The target is a putative lipoprotein from Bacillales.

Target sequence: MKKIVIPTLSIILLFGCSYEDEQDELGELSSEPLEVEIFLEPDVQVDESVEVETEVTQGGKPVDDAHEVEFEIRVADTEEGIFIEAEPQGDGIYSISYSFAEDGIYEVQSHVTARGMHIMPVETVKVHP

Starting nanobody, numbered sequentially along the chain: QVQLQESGGGLVQAGGSLRLSCTASGRIFSLYAMGWFRQAPGKDREFVAAIRWRDGITDNAGSVKGRFTISRDNAKNTVYLQMNSLKPEDTAVYYCAATYSPRYRLPEKYKYWGQGTQVTVSS

Computed backbone of the complex, before any changes:
Amino acid sequence: MKKIVIPTLSIILLFGCSYEDEQDELGELSSEPLEVEIFLEPDVQVDESVEVETEVTQGGKPVDDAHEVEFEIRVADTEEGIFIEAEPQGDGIYSISYSFAEDGIYEVQSHVTARGMHIMPVETVKVHP
Amino acid sequence: QVQLQESGGGLVQAGGSLRLSCTASGRIFSLYAMGWFRQAPGKDREFVAAIRWRDGITDNAGSVKGRFTISRDNAKNTVYLQMNSLKPEDTAVYYCAATYSPRYRLPEKYKYWGQGTQVTVSS
Repeated sequence: MKKIVIPTLSIILLFGCSYEDEQDELGELSSEPLEVEIFLEPDVQVDESVEVETEVTQGGKPVDDAHEVEFEIRVADTEEGIFIEAEPQGDGIYSISYSFAEDGIYEVQSHVTARGMHIMPVETVKVHP
Repeated sequence: QVQLQESGGGLVQAGGSLRLSCTASGRIFSLYAMGWFRQAPGKDREFVAAIRWRDGITDNAGSVKGRFTISRDNAKNTVYLQMNSLKPEDTAVYYCAATYSPRYRLPEKYKYWGQGTQVTVSS
């Protein structure tokens, strides 16, 4: 008589359902700041083809799966320029090739969206006639 | 905008040592790295070593690790390659190079090159 009641209740308690894989994902959420830097020759010539590179890292590790990486190129002290989608190169590097048609002082800004962050560093380049 | 001048090449016995020098002038303060490449007859130019300009962190090719040391003297704007335990397979023209690119192992990312210096290691 008493044996029938015990087995069903005891079996349920044997499955303490803690899903460990979801806890492993919490380590990814405790992320360090995204670090973004631009690499560019500081003085270039009109019509010279140059490479513009941005490095994207988090906690010293490369970020190769950024959602969006673009370069904005504008005349210095203006608010708008052209936008160019960067190509991934591996090791957290994204790049474009570009030629400046006119001499002057330009700002090159990377627009990086990754890891739920938006980071937009700026560098200056002088274009010589 | 960057000028590079190598020196220190020559003939040496296997197991011997040489020190190469590369003096940089011009727009050097914003460089990412300076490096050494070498080219043996009939082979492609290969990476040997680099030093990051801003922080002095070094990187060596596996084939020379433990035998070659890259260093610099900031007061002289000079980069050195100390080559120890030299082998006949180290025989090549050695080139100093400078880049603004973080991809410093790739020879195509270097815009500025020295003229090269011959290193010959006799058996």

All structures and binding effects described here are predicted by computation; none has been measured.

## Round 1

What does Arg27Asn/Tyr32Ile, in the binder's CDR1 loop, do to the starting design?

It ranks better and becomes the baseline. Arg27 lies against target Pro42 and forms a salt bridge with target Asp43, whereas Asn27 hydrogen-bonds to Asp43. Ile32 keeps the tyrosine's contact with target Phe39, and binder Ser30 now reaches Pro42. The smaller side chains may let the loop settle more comfortably, though neither replacement can be credited alone.

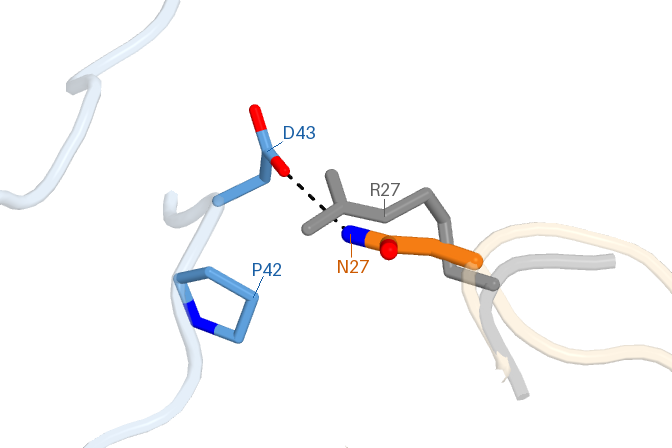
Arg27Asn beside target Pro42 and Asp43, with the old side chain in gray, the new one in orange and target residues in blue. The close-ups each come from a single predicted structure, whose polar contacts are dashed; the text follows the consensus of the predictions, so the two can differ.

## Round 2

How does Arg103Ser/Tyr112Phe, in CDR3, compare with the baseline?

It ranks worse. Arg103 forms salt bridges with target Glu51 and Glu53, hydrogen-bonds to Gln89 and rests against Gln89 and Ile93; serine only grazes Glu53 and Ile93. Phe112, lacking a hydroxyl, loses the hydrogen bond and packing with target Glu41. A new salt bridge from binder Lys109 to Glu53 apparently cannot compensate.

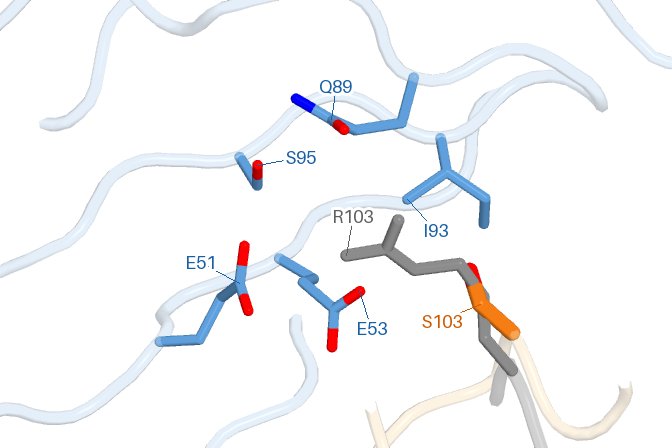
Arg103Ser with target Glu51, Glu53, Gln89 and Ile93.

## Round 3

What follows from Ser30Leu/Pro102Val?

The modelled interaction gets weaker. Leu30 touches target Pro42 as serine does. Pro102 sits against target Phe39, Glu53 and Ile93; valine keeps both hydrophobic partners and makes a backbone hydrogen bond to Glu53. These contacts do not explain the decline, although proline's rigidity may help shape CDR3.

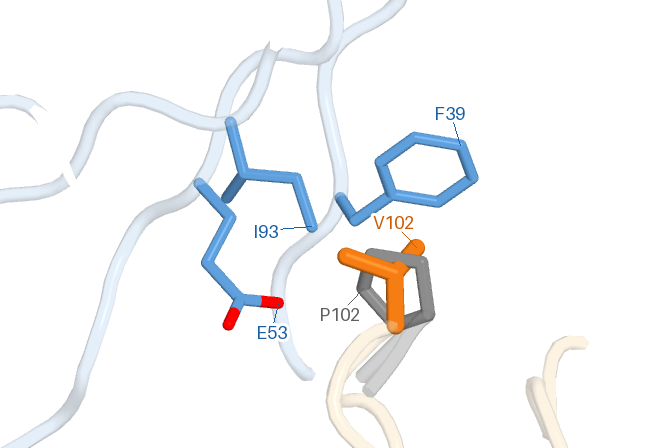
Pro102Val with target Phe39, Glu53 and Ile93.

## Round 4

How does the binder fare with Arg54Asp/Lys111Leu?

It ranks far worse, and cannot be placed reliably on the target. In the baseline, Arg54 of CDR2 pairs with target Glu37, and Lys111 with target Glu41 and Glu48. Neither new side chain can form those salt bridges, and aspartate would bring negative charge toward an acidic surface, a plausible further cost.

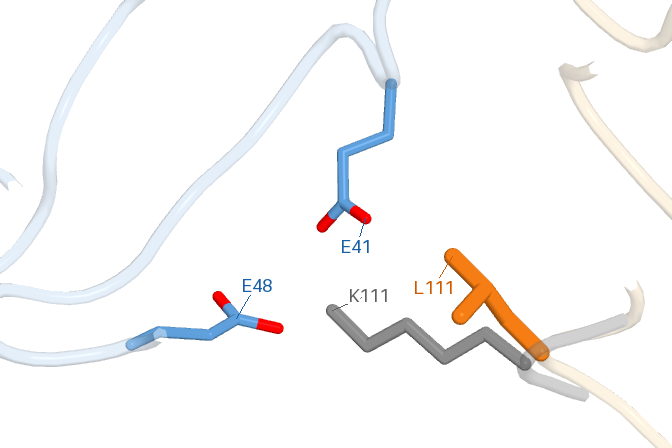
Lys111Leu with target Glu41 and Glu48.

## Round 5

What is the effect of Arg54Lys/Arg103Tyr?

The pair is expected to reduce affinity greatly, and no dependable binding orientation emerges. Lysine retains the charge that Arg54 offers target Glu37, but has less reach. Tyrosine cannot reproduce Arg103's salt bridges to target Glu51 and Glu53. That loss seems the likelier cause, but the two effects are not separated.

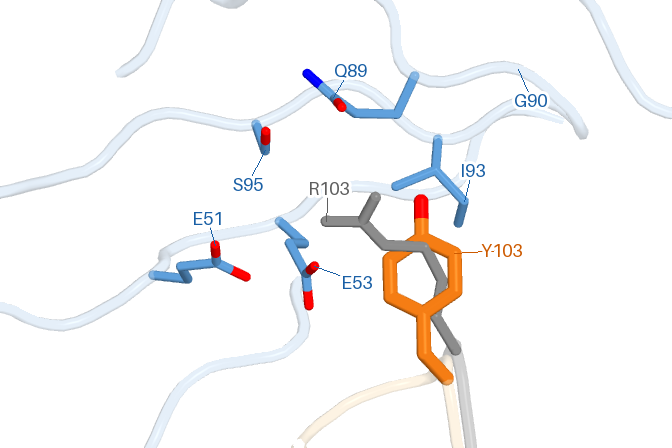
Arg103Tyr with target Glu51, Glu53, Gln89 and Ile93.

## Round 6

Where does Ser101Leu/Lys109Arg rank?

It ranks far worse than the baseline. Ser101's hydrogen bond to target Glu53 gives way to leucine packing against Phe39 and Glu53, while the salt bridge from position 109 moves from target Glu51 to Glu53. Elsewhere, binder Ser30 leaves target Pro42, binder Arg103 leaves target Ile93, and binder Lys111 loses its salt bridge to target Glu41. Such scattered losses suggest a shifted interface.

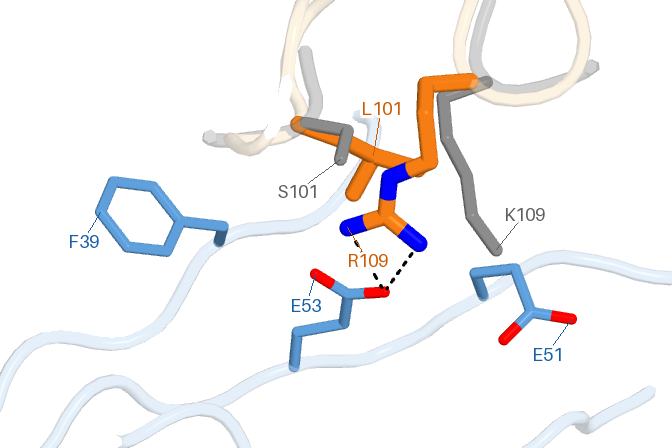
Ser101Leu/Lys109Arg with target Phe39, Glu51 and Glu53.

## Round 7

What happens with Pro102Thr/Tyr112Leu?

The modelled interaction gets much weaker, leaving the binder's placement uncertain. Threonine removes the ring that fits against target Phe39, Glu53 and Ile93, and leucine cannot supply Tyr112's hydrogen bond to target Glu41. CDR3 may be losing both stiffness and a polar anchor.

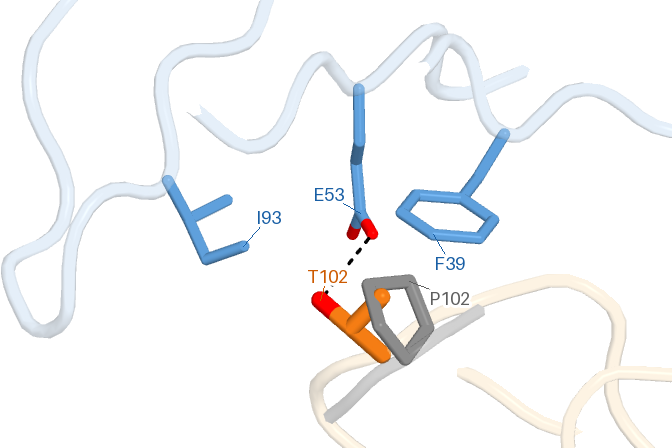
Pro102Thr with target Phe39, Glu53 and Ile93.

## Round 8

How does Asn27Lys/Ser30Ile affect predicted binding?

It is expected to reduce affinity sharply. Lys27 turns the hydrogen bond with target Asp43 into a salt bridge, and Ile30 preserves the contact with target Pro42. Nothing in these contacts accounts for the drop, so an added salt bridge is no guarantee of improvement.

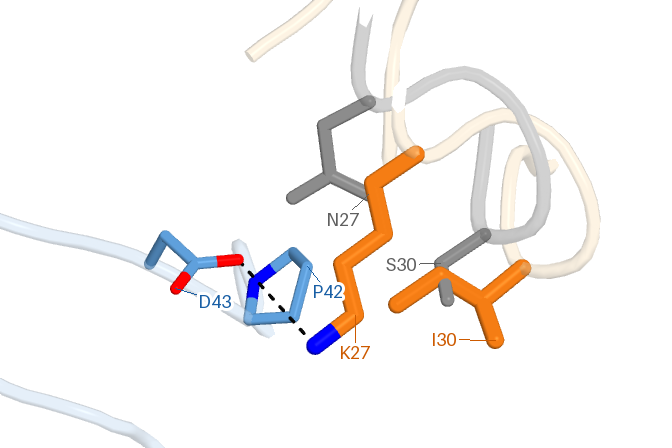
Asn27Lys/Ser30Ile with target Pro42 and Asp43.

## Round 9

What comes of Tyr100Asp/Arg103Pro?

This design ranks far worse and has no trustworthy docked structure. Tyr100 normally lies against target Glu41 and Pro42, where aspartate would risk charge repulsion. Proline cannot make Arg103's salt bridges to target Glu51 and Glu53, and may also distort the loop.

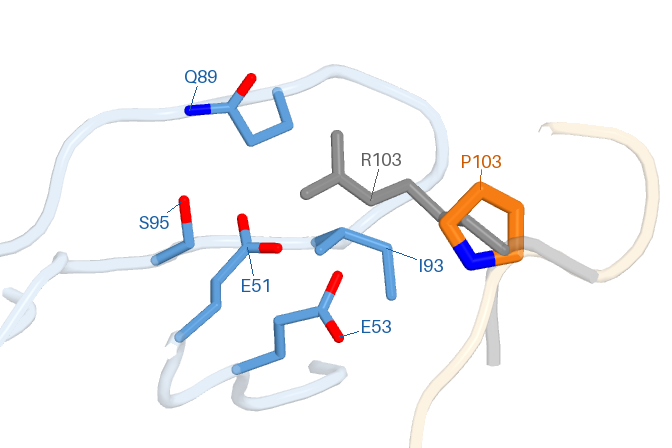
Arg103Pro, laid onto the baseline's pose, with target Glu51, Glu53, Gln89 and Ile93.

## Round 10

How does the interface respond to Arg54Ser/Tyr100His?

The modelled interaction becomes much weaker. Ser54 gives up the salt bridge to target Glu37 and finds no lasting partner. His100 keeps the tyrosine's contact with target Glu41 but not Pro42. The hydrogen bonds from binder Asn27 to target Asp43 and from binder Tyr112 to Glu41 also vanish, as does binder Pro102's contact with target Ile93, suggesting a wider loosening.

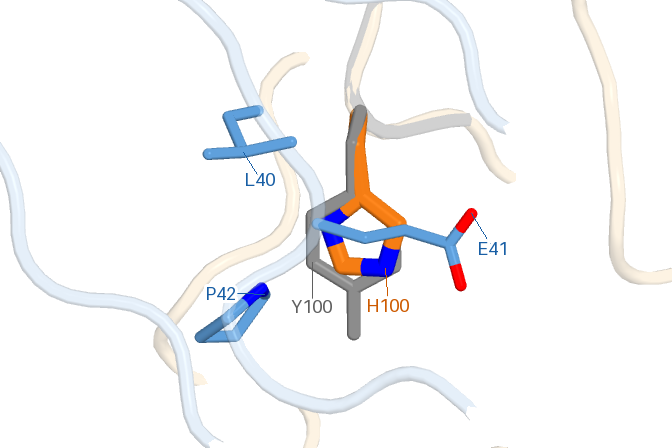
Tyr100His with target Leu40, Glu41 and Pro42.

## Round 11

What does Tyr100Arg/Lys111Tyr do?

It is expected to reduce affinity substantially. Arg100 still touches target Glu41 and Pro42 and adds a salt bridge to Glu41. Tyr111 contacts target Glu41 and Glu48, hydrogen-bonding to the latter, but forfeits lysine's salt bridges to both. Binder Asn27 also loses its bond to target Asp43, and binder Ser30 leaves Pro42. Net charge is unchanged, so its location probably matters.

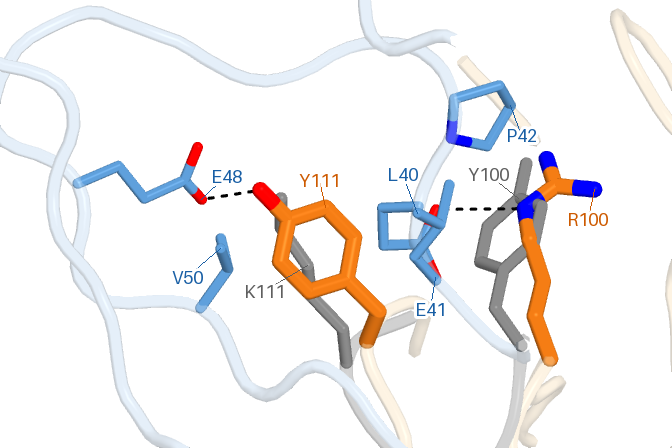
Tyr100Arg/Lys111Tyr with target Glu41, Pro42 and Glu48.

## Round 12

How does Ser101Ile/Pro102Arg stand against the baseline?

It ranks worse. Ile101 rests against target Glu53 without serine's hydrogen bond. Arg102 retains contact with target Phe39 and Ile93, adding a salt bridge to Glu55 and a backbone hydrogen bond to Glu53. Binder Arg103 also gains contacts with Glu53, while binder Ser30 loses target Pro42. The gains may not repay the loss of serine's hydroxyl and proline's constraint.

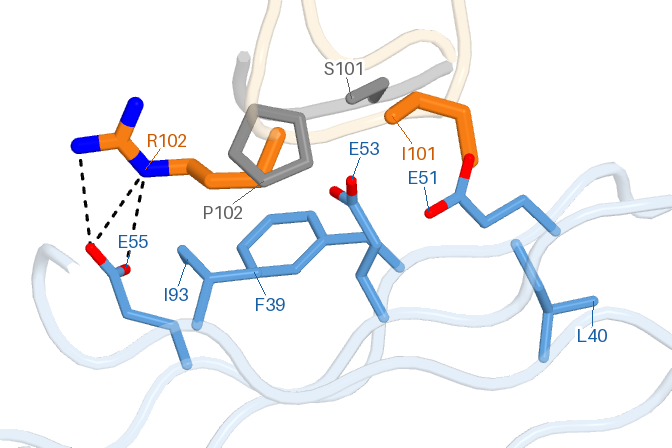
Ser101Ile/Pro102Arg with target Phe39, Glu53, Glu55 and Ile93.

## Round 13

What happens with Ser30Arg/Lys109His?

The modelled interaction gets stronger, and this design becomes the baseline. Ser30 touches only target Pro42. Arg30 keeps that contact, hydrogen-bonds to the backbone of target Leu40 and Thr124, and both packs and forms a salt bridge with target Glu123. Binder Phe29 now meets Pro42 too. His109 trades lysine's salt bridge and packing with target Glu51 for a hydrogen bond. Arginine's long reach and multiple hydrogen-bond donors plausibly explain the gain, though histidine may contribute.

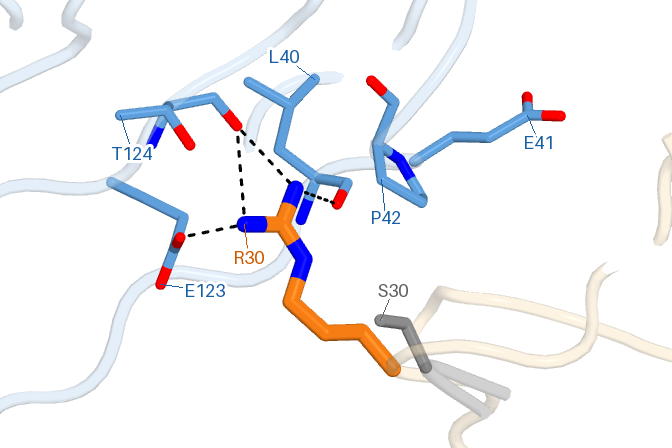
Ser30Arg with target Leu40, Pro42, Glu123 and Thr124.

## Round 14

Where does Pro102Phe/His109Tyr rank against this baseline?

It ranks far worse. Phe102 keeps target Phe39 and Ile93, reaches Glu55 and makes a backbone hydrogen bond to Glu53. Tyr109 touches target Glu51 without histidine's hydrogen bond, and binder Arg103 loses contact with Ile93. The larger rings may crowd CDR3.

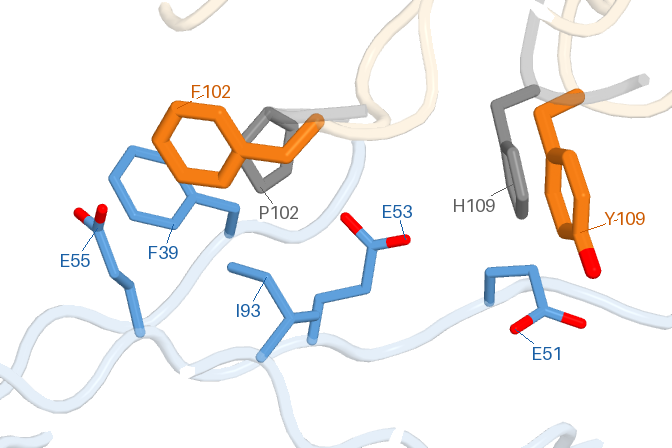
Pro102Phe/His109Tyr with target Phe39, Glu51, Glu53, Glu55 and Ile93.

## Round 15

What is the result of Arg54Val/Tyr112Phe?

The pair is expected to reduce affinity. Neither new residue stays in contact with the target, so the salt bridge from position 54 to target Glu37 and the hydrogen bond from position 112 to target Glu41 disappear. Binder Arg30 gains a hydrogen bond to Glu41's backbone, apparently too little to offset them.

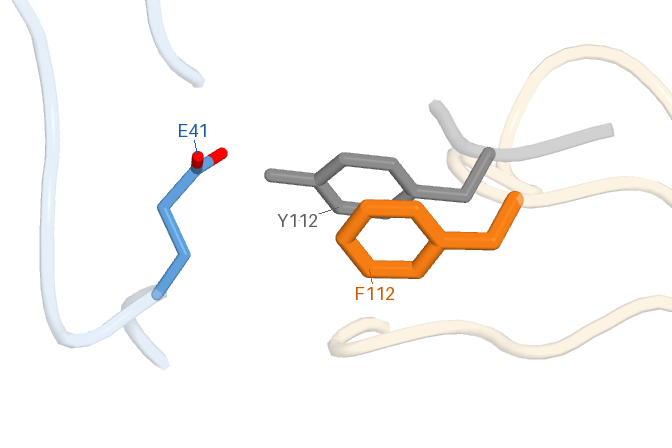
Tyr112Phe with target Glu41.

## Round 16

How does the binder fare with Phe29Trp/Pro102Ser?

The modelled interaction gets far weaker. Trp29 loses phenylalanine's contact with target Pro42. Ser102 still touches target Phe39 and Ile93 and adds hydrogen bonds to Glu53. However, binder Arg103 loses its salt bridges to target Glu51 and Glu53, and binder Arg30 no longer packs against target Glu123. These indirect losses may be the main cost.

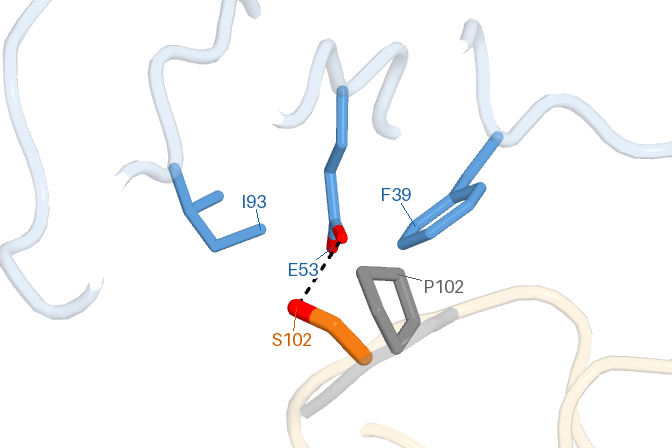
Pro102Ser with target Phe39, Glu53 and Ile93.

## What the predictions favor

The best design comes from round 13. It carries Arg27Asn/Ser30Arg/Tyr32Ile/Lys109His, ranks far better than the start and has a confidently predicted interface.

Final sequence: QVQLQESGGGLVQAGGSLRLSCTASGNIFRLIAMGWFRQAPGKDREFVAAIRWRDGITDNAGSVKGRFTISRDNAKNTVYLQMNSLKPEDTAVYYCAATYSPRYRLPEHYKYWGQGTQVTVSS

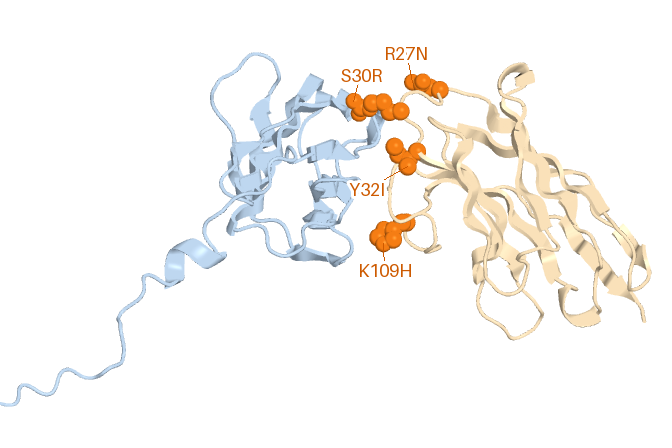
The whole final complex, with the target in pale blue, the binder in pale orange and side chains that differ from the start as orange spheres.

The predictions favor well-placed positive charges and hydrogen-bond donors against this acidic, largely strand-built surface. Binder Arg54 pairs with target Glu37, Arg103 with Glu51 and Glu53, Lys111 with Glu41 and Glu48, and Arg30 with Glu123. Binder Asn27, Ser101, His109 and Tyr112 hydrogen-bond to target Asp43, Glu53, Glu51 and Glu41, respectively.

Between these charges, the models favor nonpolar packing: binder Phe29 and Tyr100 against target Pro42, binder Ile32 against target Phe39, and binder Pro102 against Phe39 and Ile93.

Because replacements come in pairs, lessons about single positions remain inferences. Still, the predictions argue against removing Arg54, Arg103, Lys111 or Tyr112's hydroxyl, disturbing the binder's Tyr100–Ser101–Pro102 stretch, or adding acidic side chains at the interface. Positive charge alone is not enough: designs introducing it at binder positions 27, 100 or 102 all rank worse despite forming new salt bridges.